Designing a nanobody against a bacterial SH3 domain-containing protein

This site mixes aromatic rings, many of them tryptophans, with polar and charged groups. A binder has to cover the rings while offering partners to the polar atoms it takes out of water. The target is an SH3 domain-containing protein from unclassified Bacteroidota, and the binder is a nanobody. All structures and binding effects here are computed, not measured.

The target sequence is: MMDRYITIKPWETNAPYHLELLANDLVQVAEKQPDKPEWKDWIWCHDSINSGWVPKHLIAILNNNTGKVLDNYSAKELSIGAGEVITGIQEYCGWVWSVNDESGEKGWLPEEILLKLSA

The starting nanobody is: QVQLVESGGGSAQPGGSLRLSCAVSGSTSDILIMGWFRQAPGKQRELVARIDSIVRIINYADSVKGRFTISRDNGWNTVYLQSNSLKPEDSAVYYCNVVVSSDSPQNGDYYWGQGTQVTVSS

Modelled complex:
């Protein structure tokens, strides 16, 4: 059963782009990744148009600077005001893939702005 | 915190050149992407060129390929846009952009300069 949350702070992405990946897509990866503890379970990828962080387990390293996408993935972040109700679909390393219950729009929200609602 | 200061804008004749510069200061150790966008009156802001510093790939808008060149210094403190064979259609406010890795945004933090005007006479 998916959990419901209320936002306790607004969240607004200022990114004009985000990755949209399909299974079996090829992406560019780097031999050396940024050494950031908060992103250690993520890998920075480029799909010939956009760049962004992808859950590390979704990328199979083929060789050199190329990875294969193992499942569909969207890096879209949800923009939302405080006090709004969302449904959380999946958590990954401090982020929740969410649905805005009013608009039906999907996107990542940081777990820190979410308060879980009682069932 | 990251601060961006653009320079090098101005007027040019068709076929002319301008070199835009963007000095980047502040917490620059975590820069992932550097780039240039532009916005003409009544139009949406559009990507012109960018460098992804991690995968080391450069992208250009189709409208500027072969005419514009993005480059950077080794320290990621300055990004340049060499704009050659200028056309009236290139007239716009040009914005420097950097994307840094931070604690919060999954797609990185986007920072924007205040913009520099490029005007190519018709």
């Amino acid at each position: 059963m998916m959990d419901r949350y209320i936002t306790i702070k607004p969240w607004e992405t200022n990114a004009p782009y985000h990755l949209e990946l399909l299974a079996n897509d090829l992406v560019q990866v780097a031999e050396k990744q940024p050494d950031k503890p908060e992103w250690k379970d993520w890998i920075w990828c480029h799909d010939s148009i956009n760049s962004g962080w992808v859950p590390k387990h979704l990328i199979a390293i083929l060789n050199n600077n190329t990875g294969k996408v193992l499942d569909n993935y969207s890096a879209k972040e949800l923009s939302i005001g405080a006090g709004e109700v969302i449904t959380g679909i999946q958590e990954y390393c401090g982020w929740v893939w969410s649905v805005n219950d009013e608009s039906g729009e999907k996107g990542w929200l940081p777990e820190e702005i979410l308060l879980k609602l009682s069932a | 915190q990251v601060q961006l200061v653009e320079s090098g804008g101005g007027s040019a004749q068709p076929g002319g050149s301008l070199r835009l510069s963007c000095a980047v200061s502040g917490s620059t150790s975590d820069i992932l992407i550097m780039g240039w966008f532009r916005q003409a009156p009544g139009k949406q802001r559009e990507l012109v060129a960018r460098i992804d510093s991690i995968v080391r790939i450069i992208n250009y808008a189709d409208s500027v390929k072969g005419r514009f060149t993005i480059s950077r210094d080794n320290g990621w403190n300055t990004v340049y846009l060499q704009s050659n064979s200028l056309k009236p259609e290139d007239s716009a406010v040009y914005y420097c952009n950097v994307v840094v890795s931070s604690d919060s945004p999954q797609n990185g933090d986007y920072y924007w300069g205040q913009g520099t005007q490029v005007t190519v006479s018709s």

Numbering runs sequentially along each chain rather than following an antibody scheme. Every swap is in the binder, and each trial is compared with the baseline, the best design so far.

In trial 1, according to the structural model, leucine 32 to arginine with serine 101 to lysine decreases binding. Leu32, in CDR1, lies against the target's Trp44, while Ser101, in CDR3, only grazes the target. The variant cannot be placed reliably. Putting a charge where leucine covers a ring may be costly, but the two swaps cannot be separated.

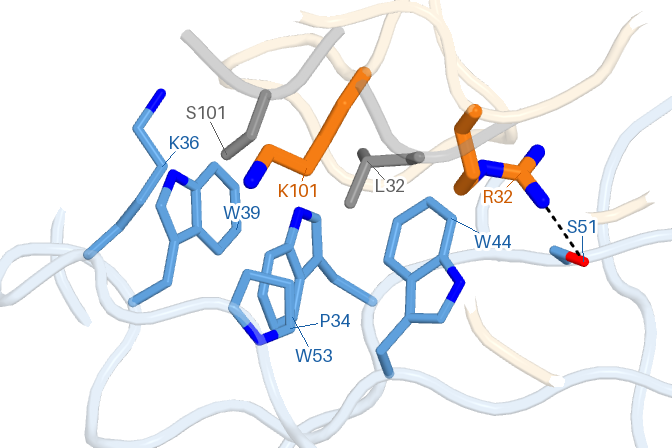
Leucine 32 to arginine and serine 101 to lysine near the target's Lys36, Trp39 and Trp44, with old side chains gray, new ones orange and target residues blue. Only one of the repeated predictions is pictured each time, with dashes for its possible hydrogen bonds; the text goes by what most predictions agree on, which may be fewer bonds.

In trial 2, aspartate 52 to threonine with valine 55 to tyrosine appears highly detrimental to predicted binding. Both sit in CDR2, where Asp52 hydrogen-bonds to the target's Trp44 and Ser51, and Val55 rests on its Gln28, Val29 and His46. No trustworthy complex emerges, so lost hydrogen bonds and crowding are only possible causes.

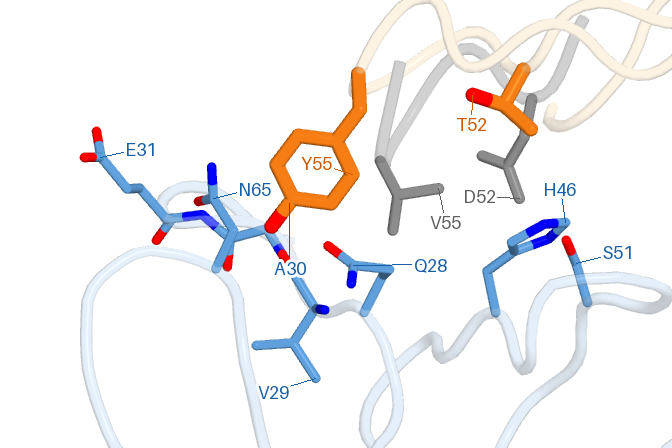
Aspartate 52 to threonine and valine 55 to tyrosine, laid onto the earlier design's pose, near the target's Gln28, His46 and Ser51.

In trial 3, valine 55 to serine gives a predicted affinity that is compromised. Serine offers less nonpolar surface to the target's Val29 and His46, which may matter in this baseline, but the variant's placement is too uncertain to tell.

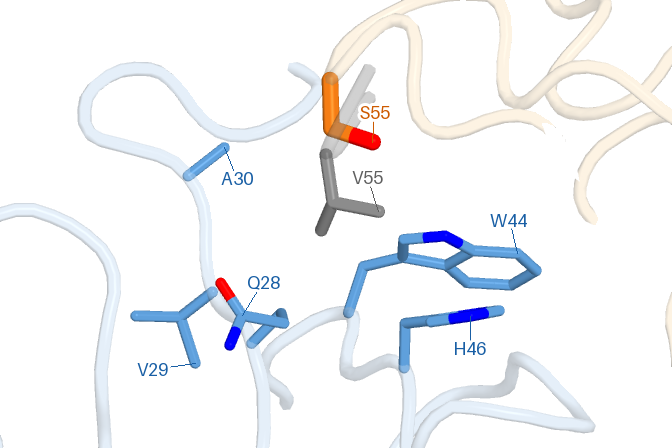
Valine 55 to serine, laid onto the earlier design's pose, near the target's Gln28, Val29 and His46.

In trial 4, according to the model, valine 55 to threonine with glutamine 106 to phenylalanine greatly increases binding. Thr55 settles against the target's Ala30. In CDR3, Gln106 sits among the target's Trp42, Glu77, Trp95 and Trp108 and hydrogen-bonds to its Tyr73. Phe106 gives up that bond but keeps those neighbors and adds packing against Tyr73 and Ala75. A ring plausibly suits this aromatic pocket better than an amide, though the gain belongs to the pair. Both swaps enter the baseline.

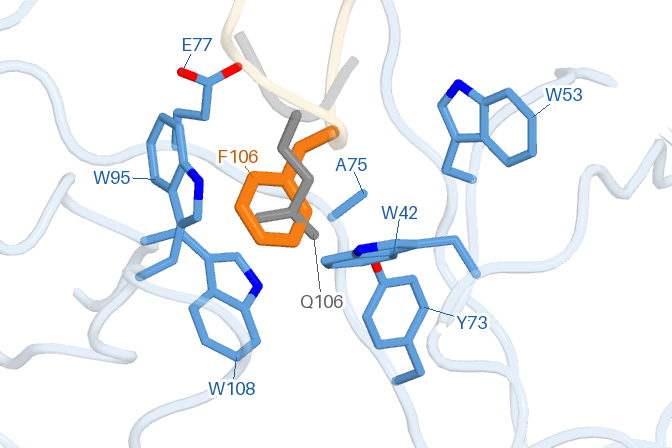
Glutamine 106 to phenylalanine among the target's Trp42, Tyr73, Trp95 and Trp108.

In trial 5, phenylalanine 106 to alanine appears very damaging to predicted binding. The ring that fills the target's pocket shrinks to a methyl group, and the model finds no dependable arrangement. Since this swap comes alone, it suggests that Phe106 is an anchor.

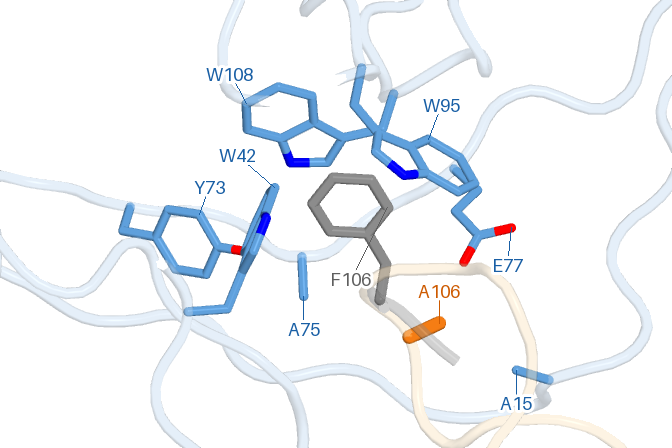
Phenylalanine 106 to alanine among the target's Trp42, Tyr73, Trp95 and Trp108.

In trial 6, asparagine 107 to glycine gives a predicted affinity that is roughly conserved. Asn107 touches the target's Ala15 and hydrogen-bonds to its Glu77 and the backbone of its Ala75, whereas glycine only brushes Glu77. These bonds may do little more than replace bonds to water. The baseline keeps asparagine.

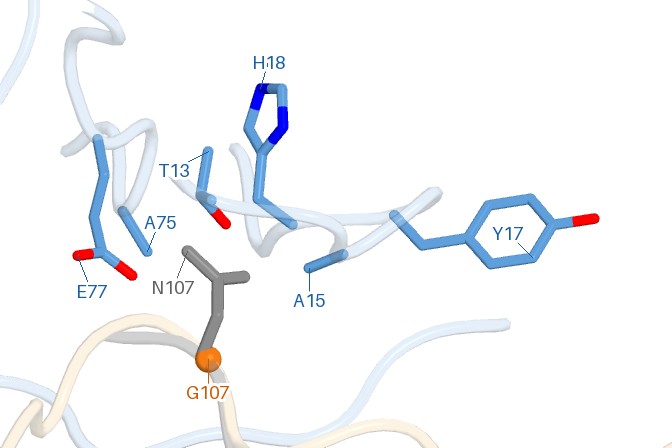
Asparagine 107 to glycine near the target's Ala15, Ala75 and Glu77.

In trial 7, according to the model, serine 102 to tryptophan leaves binding essentially unaffected. Ser102, in CDR3, skims the target's Trp39, and the tryptophan finds no lasting partner. A large ring seems to add little without a surface to cover, and the swap is dropped.

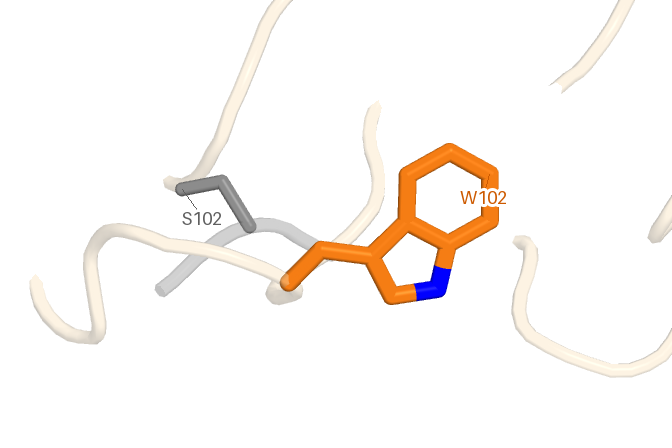
Serine 102 to tryptophan, with no target residue close enough to be drawn.

In trial 8, threonine 55 to serine appears inconsequential for predicted binding. Serine keeps the contact with the target's Ala30 and hydrogen-bonds to its His46, while the binder's Asn59 loses its own bond to that histidine. Serine fares worse against valine in trial 3, so its effect may depend on the rest of the interface. Thr55 stays.

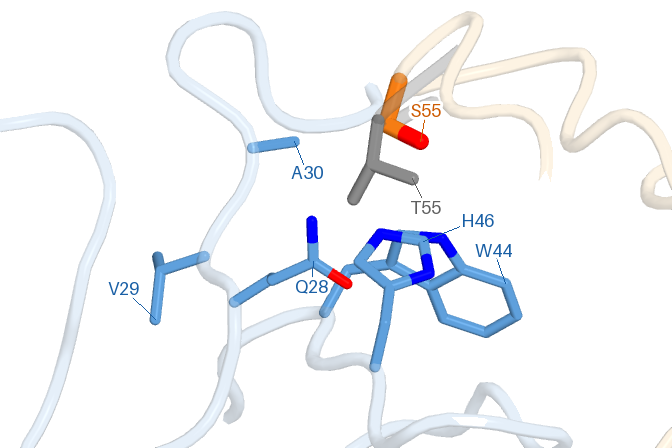
Threonine 55 to serine near the target's Ala30 and His46.

In trial 9, tyrosine 110 to tryptophan gives a predicted affinity that is improved. Tyr110, in CDR3, covers the target's Ala15 and Pro16. The broader indole also reaches its Asn14 and Tyr17, with a backbone hydrogen bond to Asn14. Elsewhere, the binder's Pro105 gains a backbone bond to the target's Trp53. Fuller coverage of the target loop probably helps, and Trp110 joins the baseline.

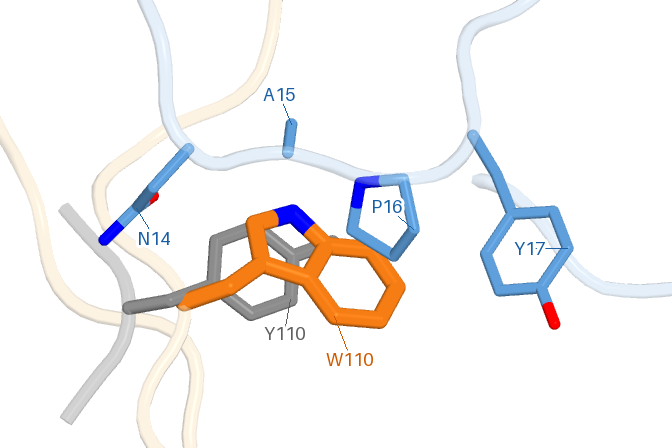
Tyrosine 110 to tryptophan against the target's Asn14, Ala15, Pro16 and Tyr17.

In trial 10, according to the model, arginine 50 to glutamate with aspartate 103 to serine decreases binding. Arg50, in CDR2, hydrogen-bonds to the target's His46 and Ser51 and leans on its Ile49, while glutamate makes only faint contact. Position 103 is marginal with either side chain, so suspicion falls on losing the arginine, without proof from this pair.

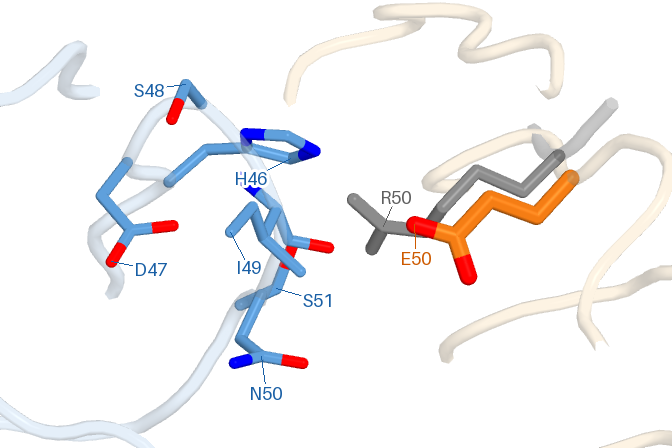
Arginine 50 to glutamate near the target's His46, Ile49 and Ser51.

In trial 11, serine 101 to lysine with aspartate 109 to tyrosine appears beneficial to predicted binding. Position 101 has no stable partner before or after, and position 109, also in CDR3, only grazes the target's Asn14. Direct contacts do not explain the gain, though other contacts shift, including a new hydrogen bond from the binder's Thr55 to the target's His46. Both swaps are carried forward. Lysine is tolerated here, which hints that Arg32 is the liability in trial 1.

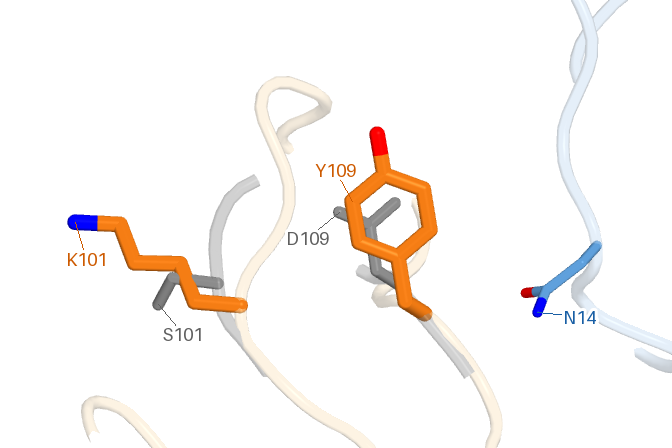
Serine 101 to lysine and aspartate 109 to tyrosine, with the target's Asn14.

In trial 12, arginine 50 to aspartate gives a predicted affinity that is severely compromised. Arginine's hydrogen bonds to the target's Ser51 and Ile49 backbone vanish, and the binder's Thr55 and Ile57 lose hold of the target's His46. With trial 10, this suggests a need for a long hydrogen-bond donor. An acid cannot fill that role and may also be repelled by the target's nearby Asp47.

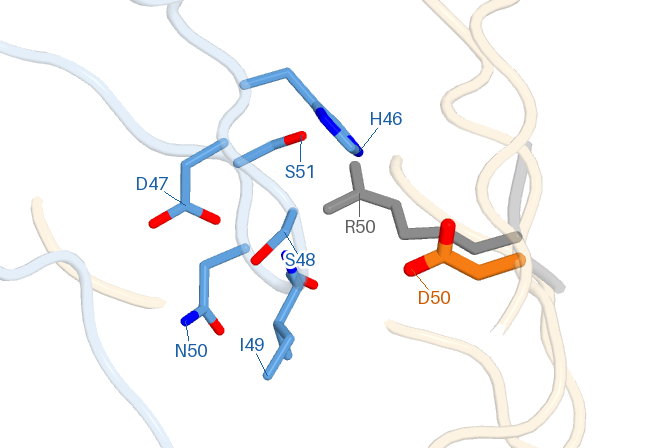
Arginine 50 to aspartate near the target's His46, Asp47, Ile49 and Ser51.

In trial 13, according to the model, threonine 55 to valine with phenylalanine 106 to glutamine decreases binding. Valine cannot keep the hydrogen bond to the target's His46, and glutamine stays among the target's tryptophans but no longer packs against its Tyr73 and Glu77. Reversing trial 4 supports the value of that pair without dividing the credit.

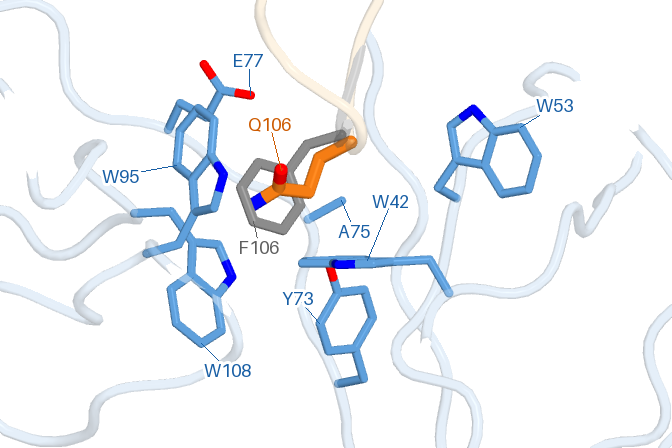
Phenylalanine 106 to glutamine among the target's Trp42, Tyr73, Trp95 and Trp108.

In trial 14, aspartate 52 to threonine with serine 104 to alanine appears strongly detrimental to predicted binding. Thr52 scarcely reaches the target's Trp44 and Ser51, the hydrogen-bond partners of Asp52. Ala104, in CDR3, trades a hydrogen bond to the target's Glu77 for contact with its Trp95. Either loss could contribute, although Thr52 is shared with trial 2.

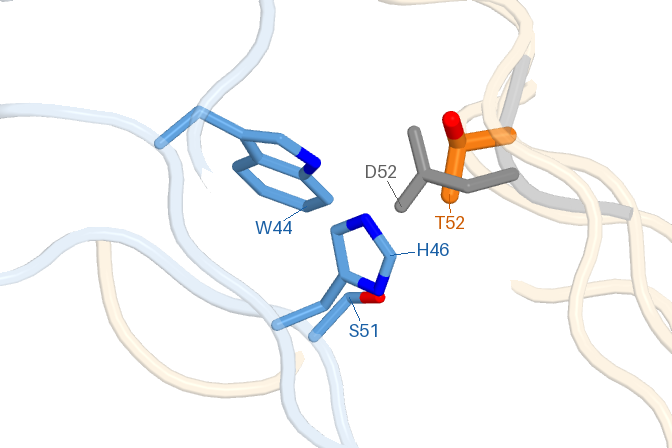
Aspartate 52 to threonine near the target's Trp44, His46 and Ser51.

In trial 15, isoleucine 33 to valine gives a predicted affinity that is improved. Ile33, in CDR1, presses on the target's Ser51, while valine hardly meets it, and the binder's Thr55 gains contact with the target's Val29. Trimming one carbon may let CDR2 settle more closely, though the evidence is thin. Val33 enters the baseline.

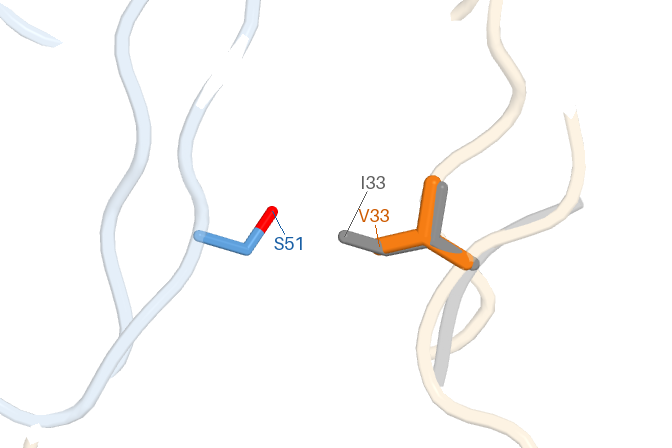
Isoleucine 33 to valine beside the target's Ser51.

In trial 16, according to the model, proline 105 to tryptophan decreases binding. Pro105 nestles among the target's Trp39, Trp42, Trp53 and Trp95, with a backbone hydrogen bond to Trp53. Tryptophan loses that bond and the Trp39 contact, and its backbone bonds to the target's Glu77 instead. Proline's compact, rigid ring probably both fits the site and shapes CDR3.

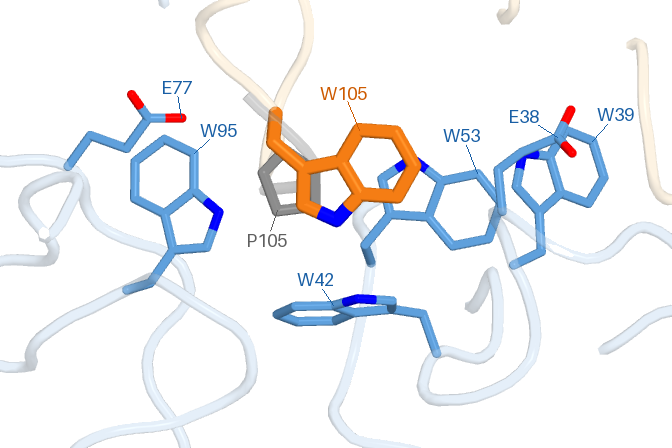
Proline 105 to tryptophan among the target's Trp39, Trp42, Trp53 and Trp95.

In trial 17, aspartate 52 to serine appears very harmful to predicted binding. The hydrogen bonds to the target's Trp44 and Ser51 disappear, and the binder's Arg50 also loses its bond to Ser51. This lone swap agrees with both Thr52 variants, suggesting that a short hydroxyl side chain cannot replace the carboxylate in this network.

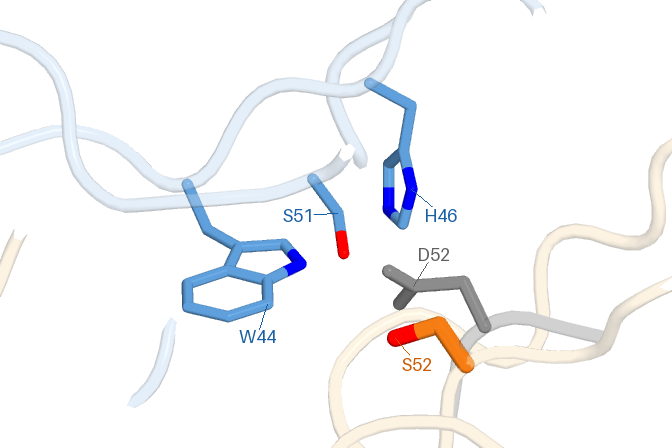
Aspartate 52 to serine near the target's Trp44, His46 and Ser51.

In trial 18, threonine 55 to glutamate gives a predicted affinity that is sharply compromised. Threonine fits against the target's Val29, Ala30 and His46, hydrogen-bonding to the histidine. Glutamate bonds instead to the backbone of the target's Glu31 and Lys32, bringing its charge close to that of Glu31. Repulsion and the loss of His46 likely outweigh the new bonds.

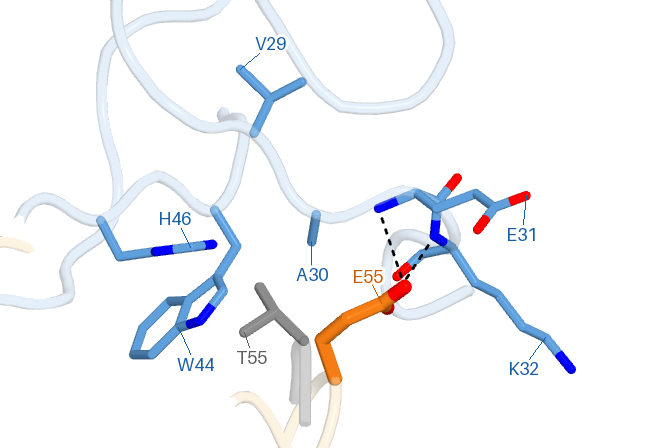
Threonine 55 to glutamate near the target's Ala30, Glu31, Lys32 and His46.

The best design is the baseline from trial 15, carrying Val33, Thr55, Lys101, Phe106, Tyr109 and Trp110. It is predicted to bind far better than the start, with a confidently modelled interface.

Its sequence is: QVQLVESGGGSAQPGGSLRLSCAVSGSTSDILVMGWFRQAPGKQRELVARIDSITRIINYADSVKGRFTISRDNGWNTVYLQSNSLKPEDSAVYYCNVVVKSDSPFNGYWYWGQGTQVTVSS

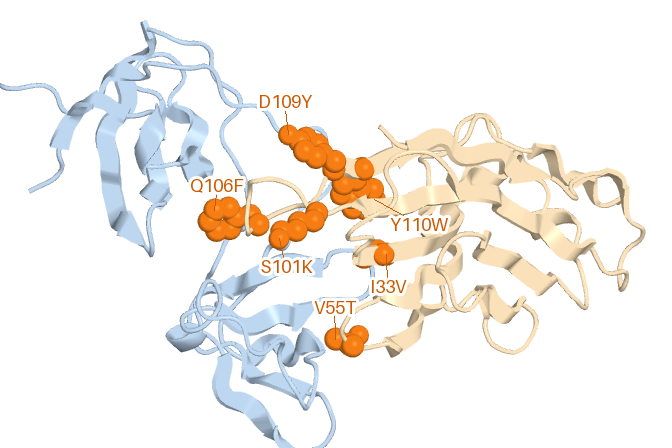
The whole final complex, with the target pale blue, the binder pale orange and side chains that differ from the start as orange spheres.

The predictions favor a binder whose CDR3 covers the target's rings: Phe106 in the pocket lined by the target's Trp42, Tyr73, Trp95 and Trp108, a compact Pro105 beside it, and a broad Trp110 over the target loop from Asn14 to Tyr17. In CDR2 they favor a long donor, Arg50, and a carboxylate, Asp52, which together engage the target's Trp44, His46 and Ser51, with a small uncharged residue such as threonine at binder position 55. Valine is preferred to isoleucine at binder position 33, while 102 and 107 tolerate the swaps tried, and the benefit of Lys101 with Tyr109 remains unexplained. The predictions argue against acids at binder positions 50 or 55, a short hydroxyl side chain at 52, bulk at 105, and emptying the pocket that Phe106 fills.